Mutations in a minibinder against a Lentilactobacillus FG-GAP repeat protein

The target, an FG-GAP repeat protein or one domain of it: MGDYSLITSADGIYRLDYPTTSDDWKLTKLSNKETSDIAAADINNDGKAEYLAIEGFHGSYIRIYNDQFKTLYYSEPKTPFGHAIWGGNIGKNQYFVFGFRQGAQNLELIGSKDGDITTQIIDKQVGPSNATIFSKDNKLYLLSANRESNEVAIYHITDF

The starting 64-residue minibinder: SNAYLEKLAFELLNPDDDEDETEEEKDIRLDNAKDKIKELFLSLNEEEQEILAKAIGARYVPIR

Folding the sequences together gives this model.
């Protein structure tokens, strides 16, 4: 109880709070930016979530928000057709994975160092549509549907 | 040798369908293949994982 959902739409991002009594749904507008998808992770390691949003027509930008939905980072306009998104743990830190399907078509790892957003290109010209990280036997793998290179690729994540 | 694992990886990664797929069909095929490869990795022991990783050309990524 006390659960909420984030809703992304052409009209922006909303928080939908589950009612504590019957029929008391509460909808709060968090952003007016057109958003197609969103992921949450505490990339600053401060106990507060950051949010990576795929923003704009055909997912042309990304924006990273703090927990008060203030902008920490904006990619204008170098991530055309953003599609793959993931947030979670890699070792003791949290990261986003992000992929876009036009232009450079990168698969990227996004983190934070001393409050500054950092990026690492995992692969180029692969145009990912979906990506996930899983672990097995103390090994960490990223699986990516590299839609634009027409392959499924596995990445063995190390040094984390 | 684990020829079975190598053949299975090849089939999951290299569809040999000559028919034109719609964009949606391509999305679904790749998503299904990704899910099947994940399930396969989760079912394997460490030696078999190394074989499969080599067969599909795993790429090593150090976090910096």
């Amino acid at each position: 109880m006390g659960d909420y959902s984030l809703i992304t739409s052409a009209d922006g991002i909303y928080r939908l709070d589950y009612p504590t009594t019957s029929d008391d749904w509460k909808l709060t507008k968090l952003s007016n930016k057109e958003t197609s998808d969103i992921a949450a992770a505490d990339i600053n390691n401060d106990g507060k979530a950051e949010y990576l949003a795929i923003e704009g027509f055909h997912g042309s930008y990304i924006r990273i928000y703090n927990d008060q939905f203030k902008t920490l980072y904006y990619s204008e306009p170098k991530t055309p057709f953003g599609h793959a998104i993931w947030g979670g743990n890699i070792g003791k830190n949290q990261y986003f994975v992000f992929g876009f399907r036009q232009g450079a078509q990168n698969l990227e790892l996004i983190g934070s160092k001393d409050g500054d957003i950092t990026t690492q290109i995992i692969d180029k010209q692969v145009g990912p549509s979906n990506a996930t990280i899983f672990s097995k036997d103390n090994k960490l793998y990223l699986l990516s549907a590299n839609r634009e290179s027409n392959e499924v690729a596995i990445y063995h994540i190390t040094d984390f | 040798s684990n020829a079975y694992l190598e053949k299975l990886a090849f089939e999951l990664l290299n569809p040999d369908d000559d028919e034109d797929e719609t964009e949606e069909e391509k999305d679904i095929r790749l998503d299904n293949a990704k899910d099947k490869i994940k399930e396969l990795f989760l079912s394997l022991n460490e030696e078999e994982q190394e074989i499969l990783a080599k067969a599909i050309g795993a790429r090593y990524v150090p976090i910096r």

The site consists mostly of target strands. The binder's second helix runs from target R147 across V152 and L143 to F134, and a short binder strand pairs with target residues I154 to T158. All structures and binding effects here come from computation, with nothing measured. Each step mutates the parent, the best binder so far.

Step 1 combines L13Y, K38R and I63R. In the parent, L13 touches target V152, K38 touches F134 and L143, and I63 lies among I90, Y95, I157 and F160. Together these mutations are predicted to disfavor binding strongly, and no reliable complex emerges. A charge in the hydrophobic surroundings of I63 is a plausible cause, though the three effects cannot be separated.

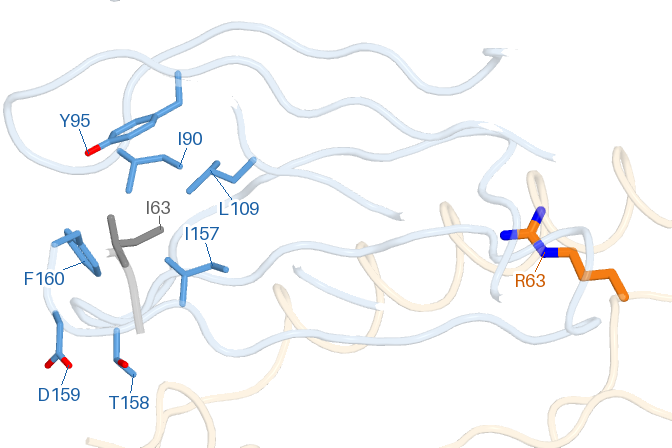
I63R overlaid on the parent's pose near target I90, Y95, I157 and F160, with the old side chain gray, the new one orange and target residues blue. These views use one predicted model apiece and draw its polar contacts as dashes; only those that persist from model to model count as bonds in the text.

Step 2 makes R29L in the second helix, where arginine only grazes target N150. The predicted effect is probably a wash. Leucine finds no lasting contact, which suggests that this position contributes little, and the parent is retained.

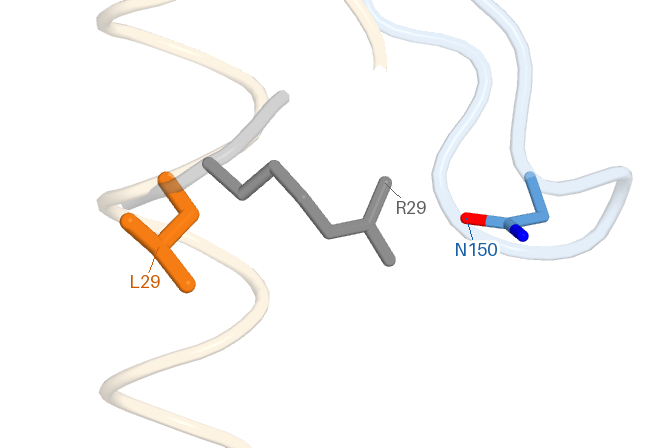
R29L beside target N150.

Step 3 makes R59A. This strand arginine forms salt bridges with target D123 and E151, hydrogen-bonds to and rests against Y155, and pairs its backbone with I154 and H156. With alanine here, predicted affinity falls steeply, and the binder has no dependable placement. Alanine can still make backbone hydrogen bonds, so the likely loss is the long, positive side chain that engages the two acids.

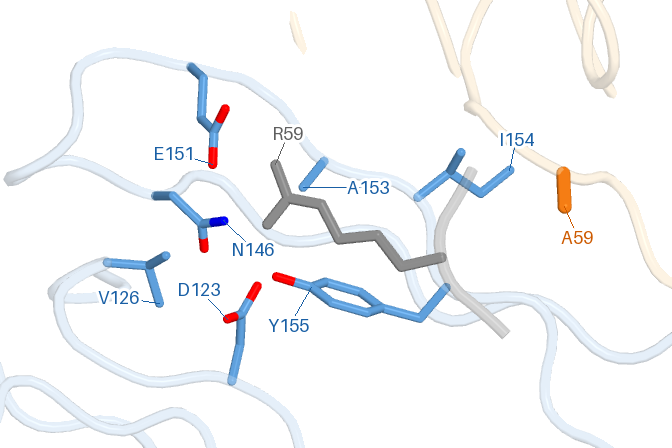
R59A overlaid on the parent's pose near target D123, E151 and Y155.

Step 4 makes A58L in the loop before the strand, where alanine just reaches target I154. Modelled affinity stands above that of the parent. Leucine packs against I154, probably covering more of that hydrophobic side chain. Elsewhere, binder L30 and K34 gain contact with target A145, while V61 loses target I157. A58L is carried forward.

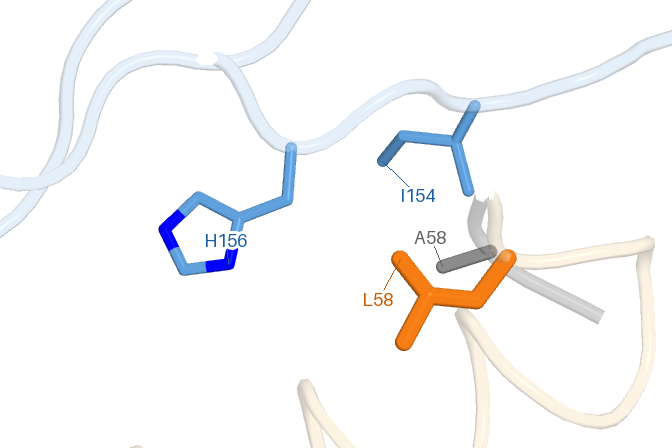
A58L near target I154 and H156.

Step 5 makes V61L. The valine touches target I122 and Y155, and its backbone pairs with H156 and T158. The mutation is predicted to favor binding. Leucine keeps the pairing and I122 while exchanging Y155 for I157, so a longer side chain appears to suit this hydrophobic pocket. V61L joins the parent.

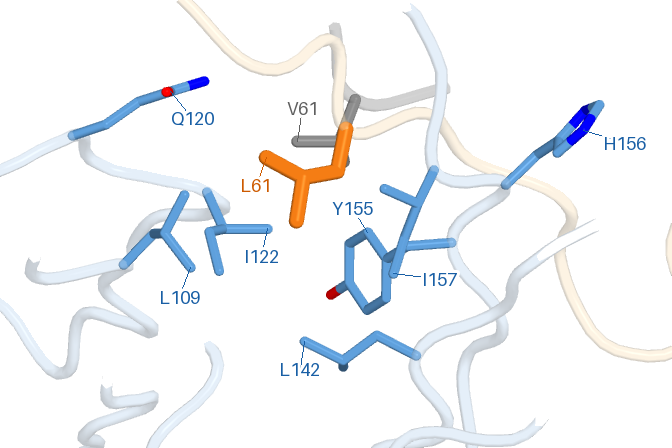
V61L among target I122, Y155 and I157.

Step 6 combines K38F, F41Y and I56F. Binder K38 rests on target F134, F41 sits among F134, K136, Y141 and I154, and I56 touches I154. The computed result is a probable severe impairment, with no trustworthy bound arrangement. Two new rings and a hydroxyl may crowd this patch, but no single mutation can be blamed.

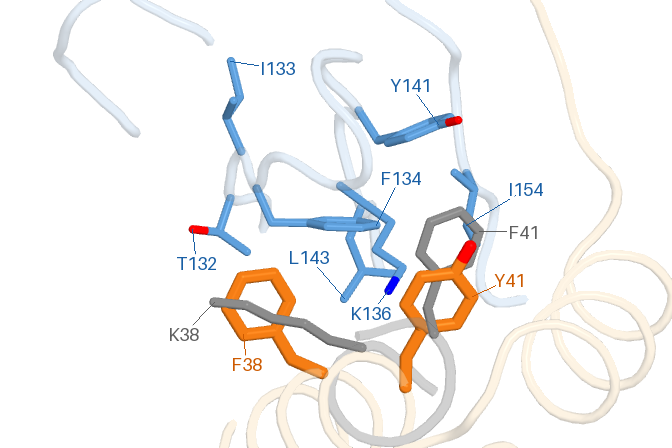
F41Y and K38F near target F134, K136, Y141 and L143.

Step 7 combines K34N, K38P and F41T. Binder K34 hydrogen-bonds to target N130 and lies along L143, S144, A145 and V152, while K38 and F41 flank F134. With these changes, affinity is expected to drop sharply, and the complex cannot be modelled with confidence. Shorter side chains would give up packing, and proline may also disrupt the helix.

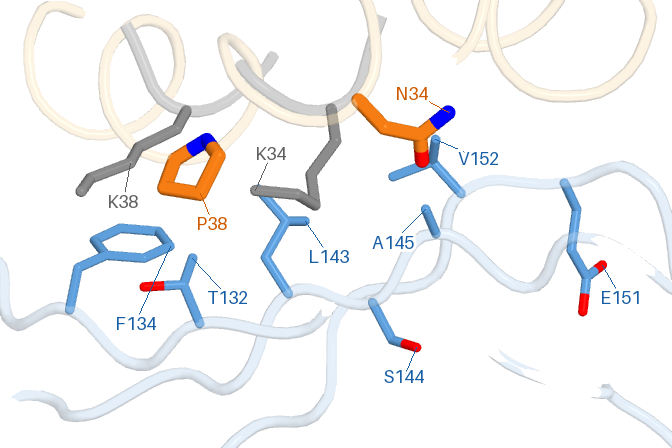
K34N and K38P overlaid on the parent's pose near target F134, L143 and V152.

Step 8 makes N45S at a loop position with no persistent target contact. Predicted affinity is about level with the parent's. Serine also stays clear of the target, consistent with a position outside the interface, and is not kept.

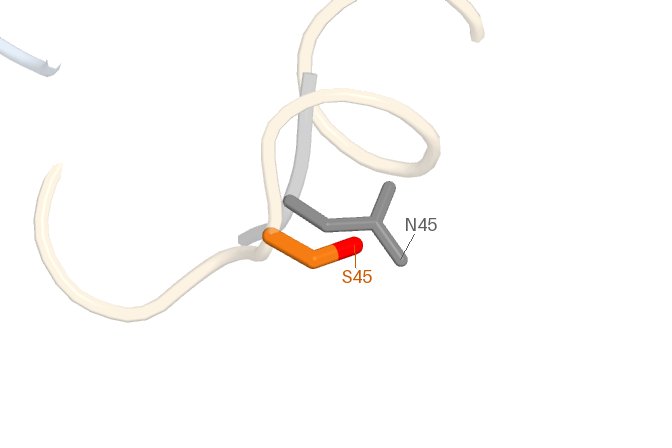
N45S, with no target residue close enough to draw.

Step 9 combines E23L, L30I and D31Q in the second helix. Binder E23 forms a salt bridge with target R147, L30 packs against A145, R147, E151 and V152, and D31 touches N130. In the model, this set heavily disfavors binding and leaves the binder's position uncertain. Isoleucine branches close to the backbone and may fit poorly in place of L30, although the other mutations could contribute.

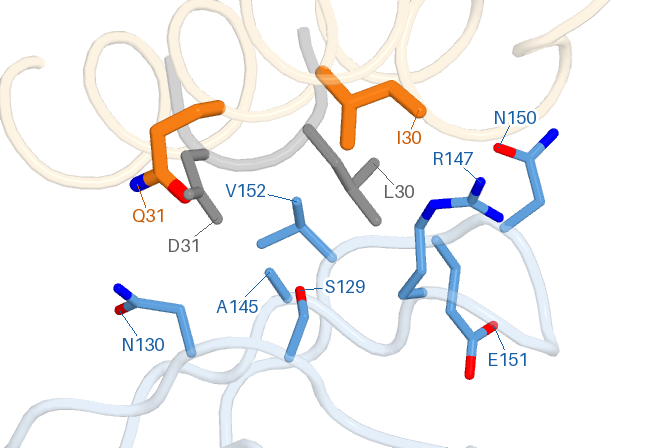
L30I and D31Q overlaid on the parent's pose near target N130, A145, R147 and V152.

Step 10 makes D27E, where the aspartate forms salt bridges with target R101 and R147. The prediction is for little net change. Glutamate keeps R101, gives up R147, hydrogen-bonds to H83 and touches S129, while binder L30 loses target A145 and V152. Gains and losses seem to cancel, and D27 stays.

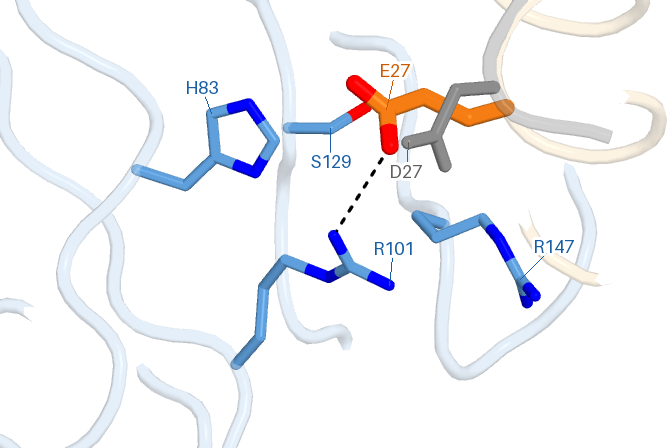
D27E among target H83, R101, S129 and R147.

Step 11 combines K26Y, K38V and G57V. Binder K26 lies against the like-charged target R147, K38 touches F134, and G57 brushes I154. Affinity will probably decrease greatly, as the model finds no convincing complex. Valine is a weaker helix former than lysine and may not tolerate the loop shape that glycine allows, but neither effect is isolated.

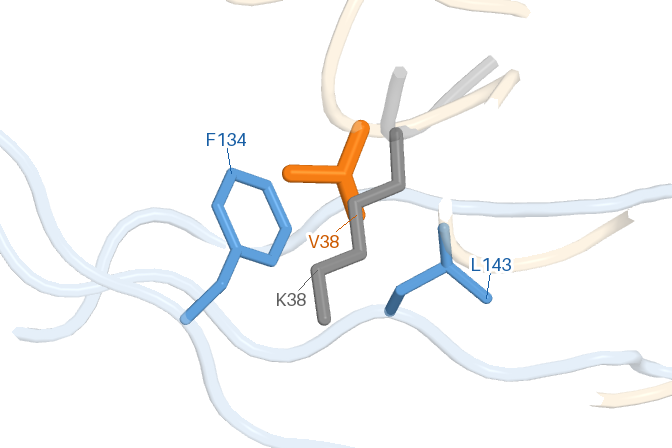
K38V near target F134 and L143.

Step 12 makes D31W, where the aspartate touches target N130. Computed affinity stands roughly level with the parent's. Tryptophan also touches only N130, so its extra bulk apparently finds no pocket to fill. It is not adopted.

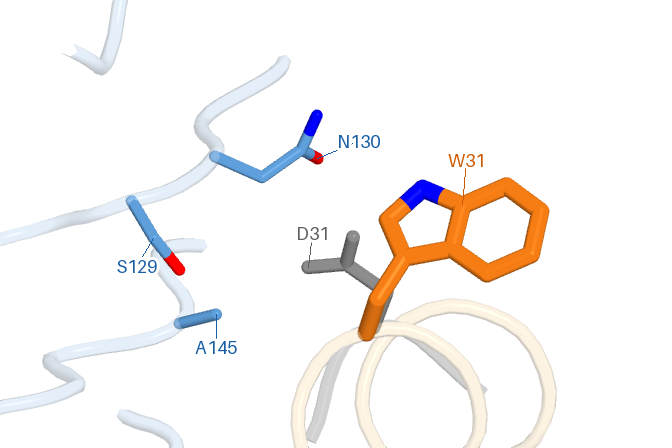
D31W near target S129, N130 and A145.

Step 13 combines D31I, E50P and L61M. Binder D31 touches target N130, E50 in the third helix grazes K139, and L61 packs against I122 and I157. The combination is predicted to favor binding. I31 still touches N130, P50 makes no lasting contact, and M61 extends its packing to L109 and L142. Binder D27 trades its salt bridges for a hydrogen bond to target S129. Fuller occupation of the pocket by flexible methionine is a plausible explanation, though the credit belongs to the group. All three are carried forward.

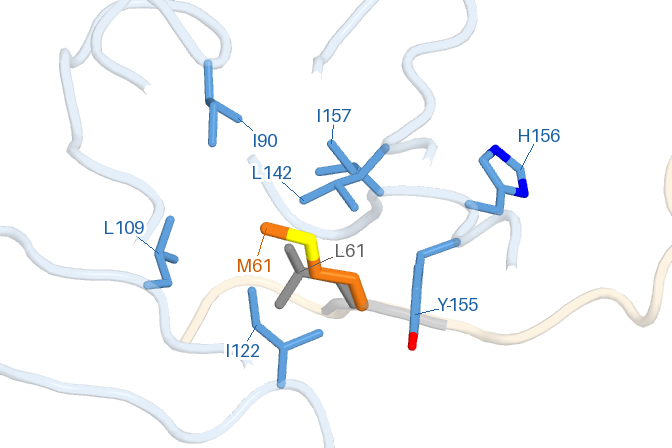
L61M among target L109, I122, L142 and I157.

Step 14 makes A53Y in the third helix, where alanine has only marginal contact with target I154. The modelled effect is a probable impairment. Tyrosine gains a hydrogen bond to target Y141, while binder E46 loses contact with target D137. These contacts do not explain the decline, and A53 is retained.

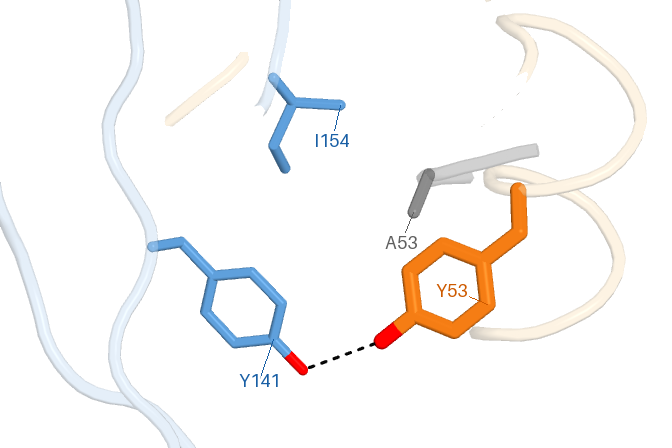
A53Y near target Y141 and I154.

Step 15 makes Y60E in the strand, where tyrosine rests on target H156. Affinity is expected to stay put. Glutamate only skims H156 and T158, while binder L58 picks up I154 and H156, and M61 picks up Y155. The ring seems dispensable, perhaps because its neighbors compensate, and the parent is unchanged.

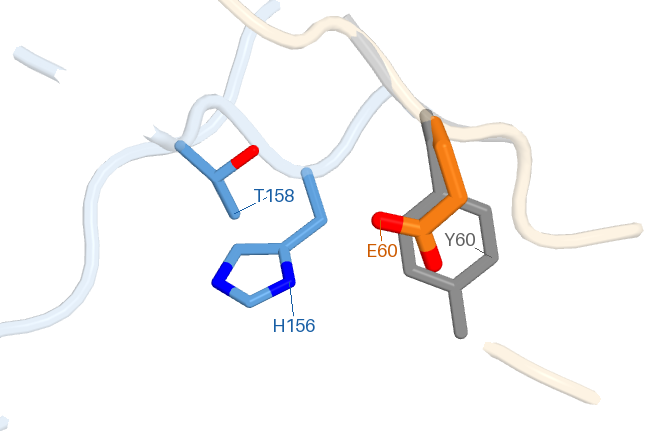
Y60E near target H156 and T158.

Step 16 combines E23K, P62K and R64Q. Binder E23 forms a salt bridge with target R147, and P62 and R64 make backbone hydrogen bonds to Q120. Predicted affinity remains close to the parent's. Both Q120 bonds survive, as backbone bonds often do when side chains change. K23 hardly reaches R147, but binder D27 regains its salt bridges with target R101 and R147, possibly offsetting the loss. The set is not kept.

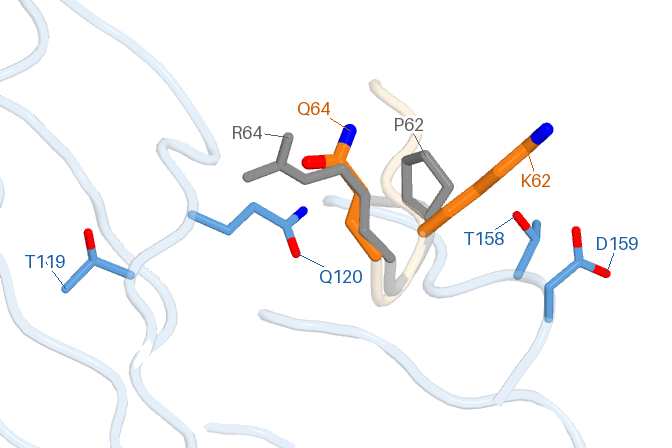
P62K and R64Q near target Q120, T158 and D159.

The best design comes from step 13 and differs from the start by D31I, E50P, A58L and V61M. It is predicted to bind far better than the start, with a confidently modelled interface.

Its sequence: SNAYLEKLAFELLNPDDDEDETEEEKDIRLINAKDKIKELFLSLNEEEQPILAKAIGLRYMPIR

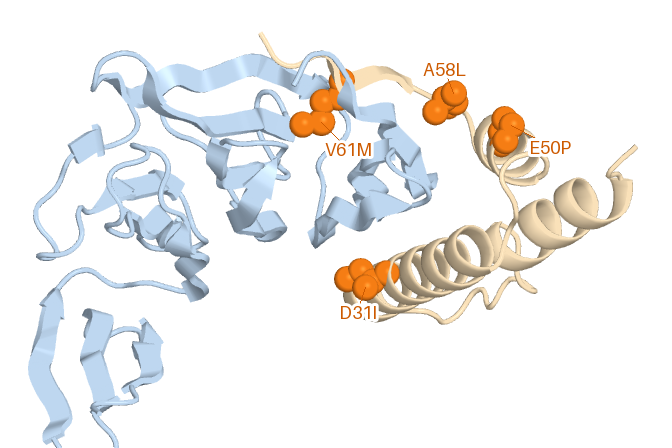
The final complex, with the target pale blue, the binder pale orange and side chains that differ from the start as orange spheres.

The predictions favor a binder strand paired with the target's I154 to T158 edge. They support arginine at binder position 59, facing target D123 and E151, and a long hydrophobic side chain at 61: leucine improves on valine, and methionine appears in the best design. Leucine is also favored over alanine at 58, although its contact with target I154 is not steady in the final model.

Binder I63 fills a hydrophobic patch, and L30, K34, K38 and F41 cover the target surface from V152 to F134 with aliphatic and aromatic packing. These are best preserved, though the evidence comes only from combined mutations. Binder positions 27, 29, 31, 45 and 60 tolerate the single substitutions tried. The predictions argue against shortening R59 to alanine, placing tyrosine at 53, or replacing several packed helix residues at once.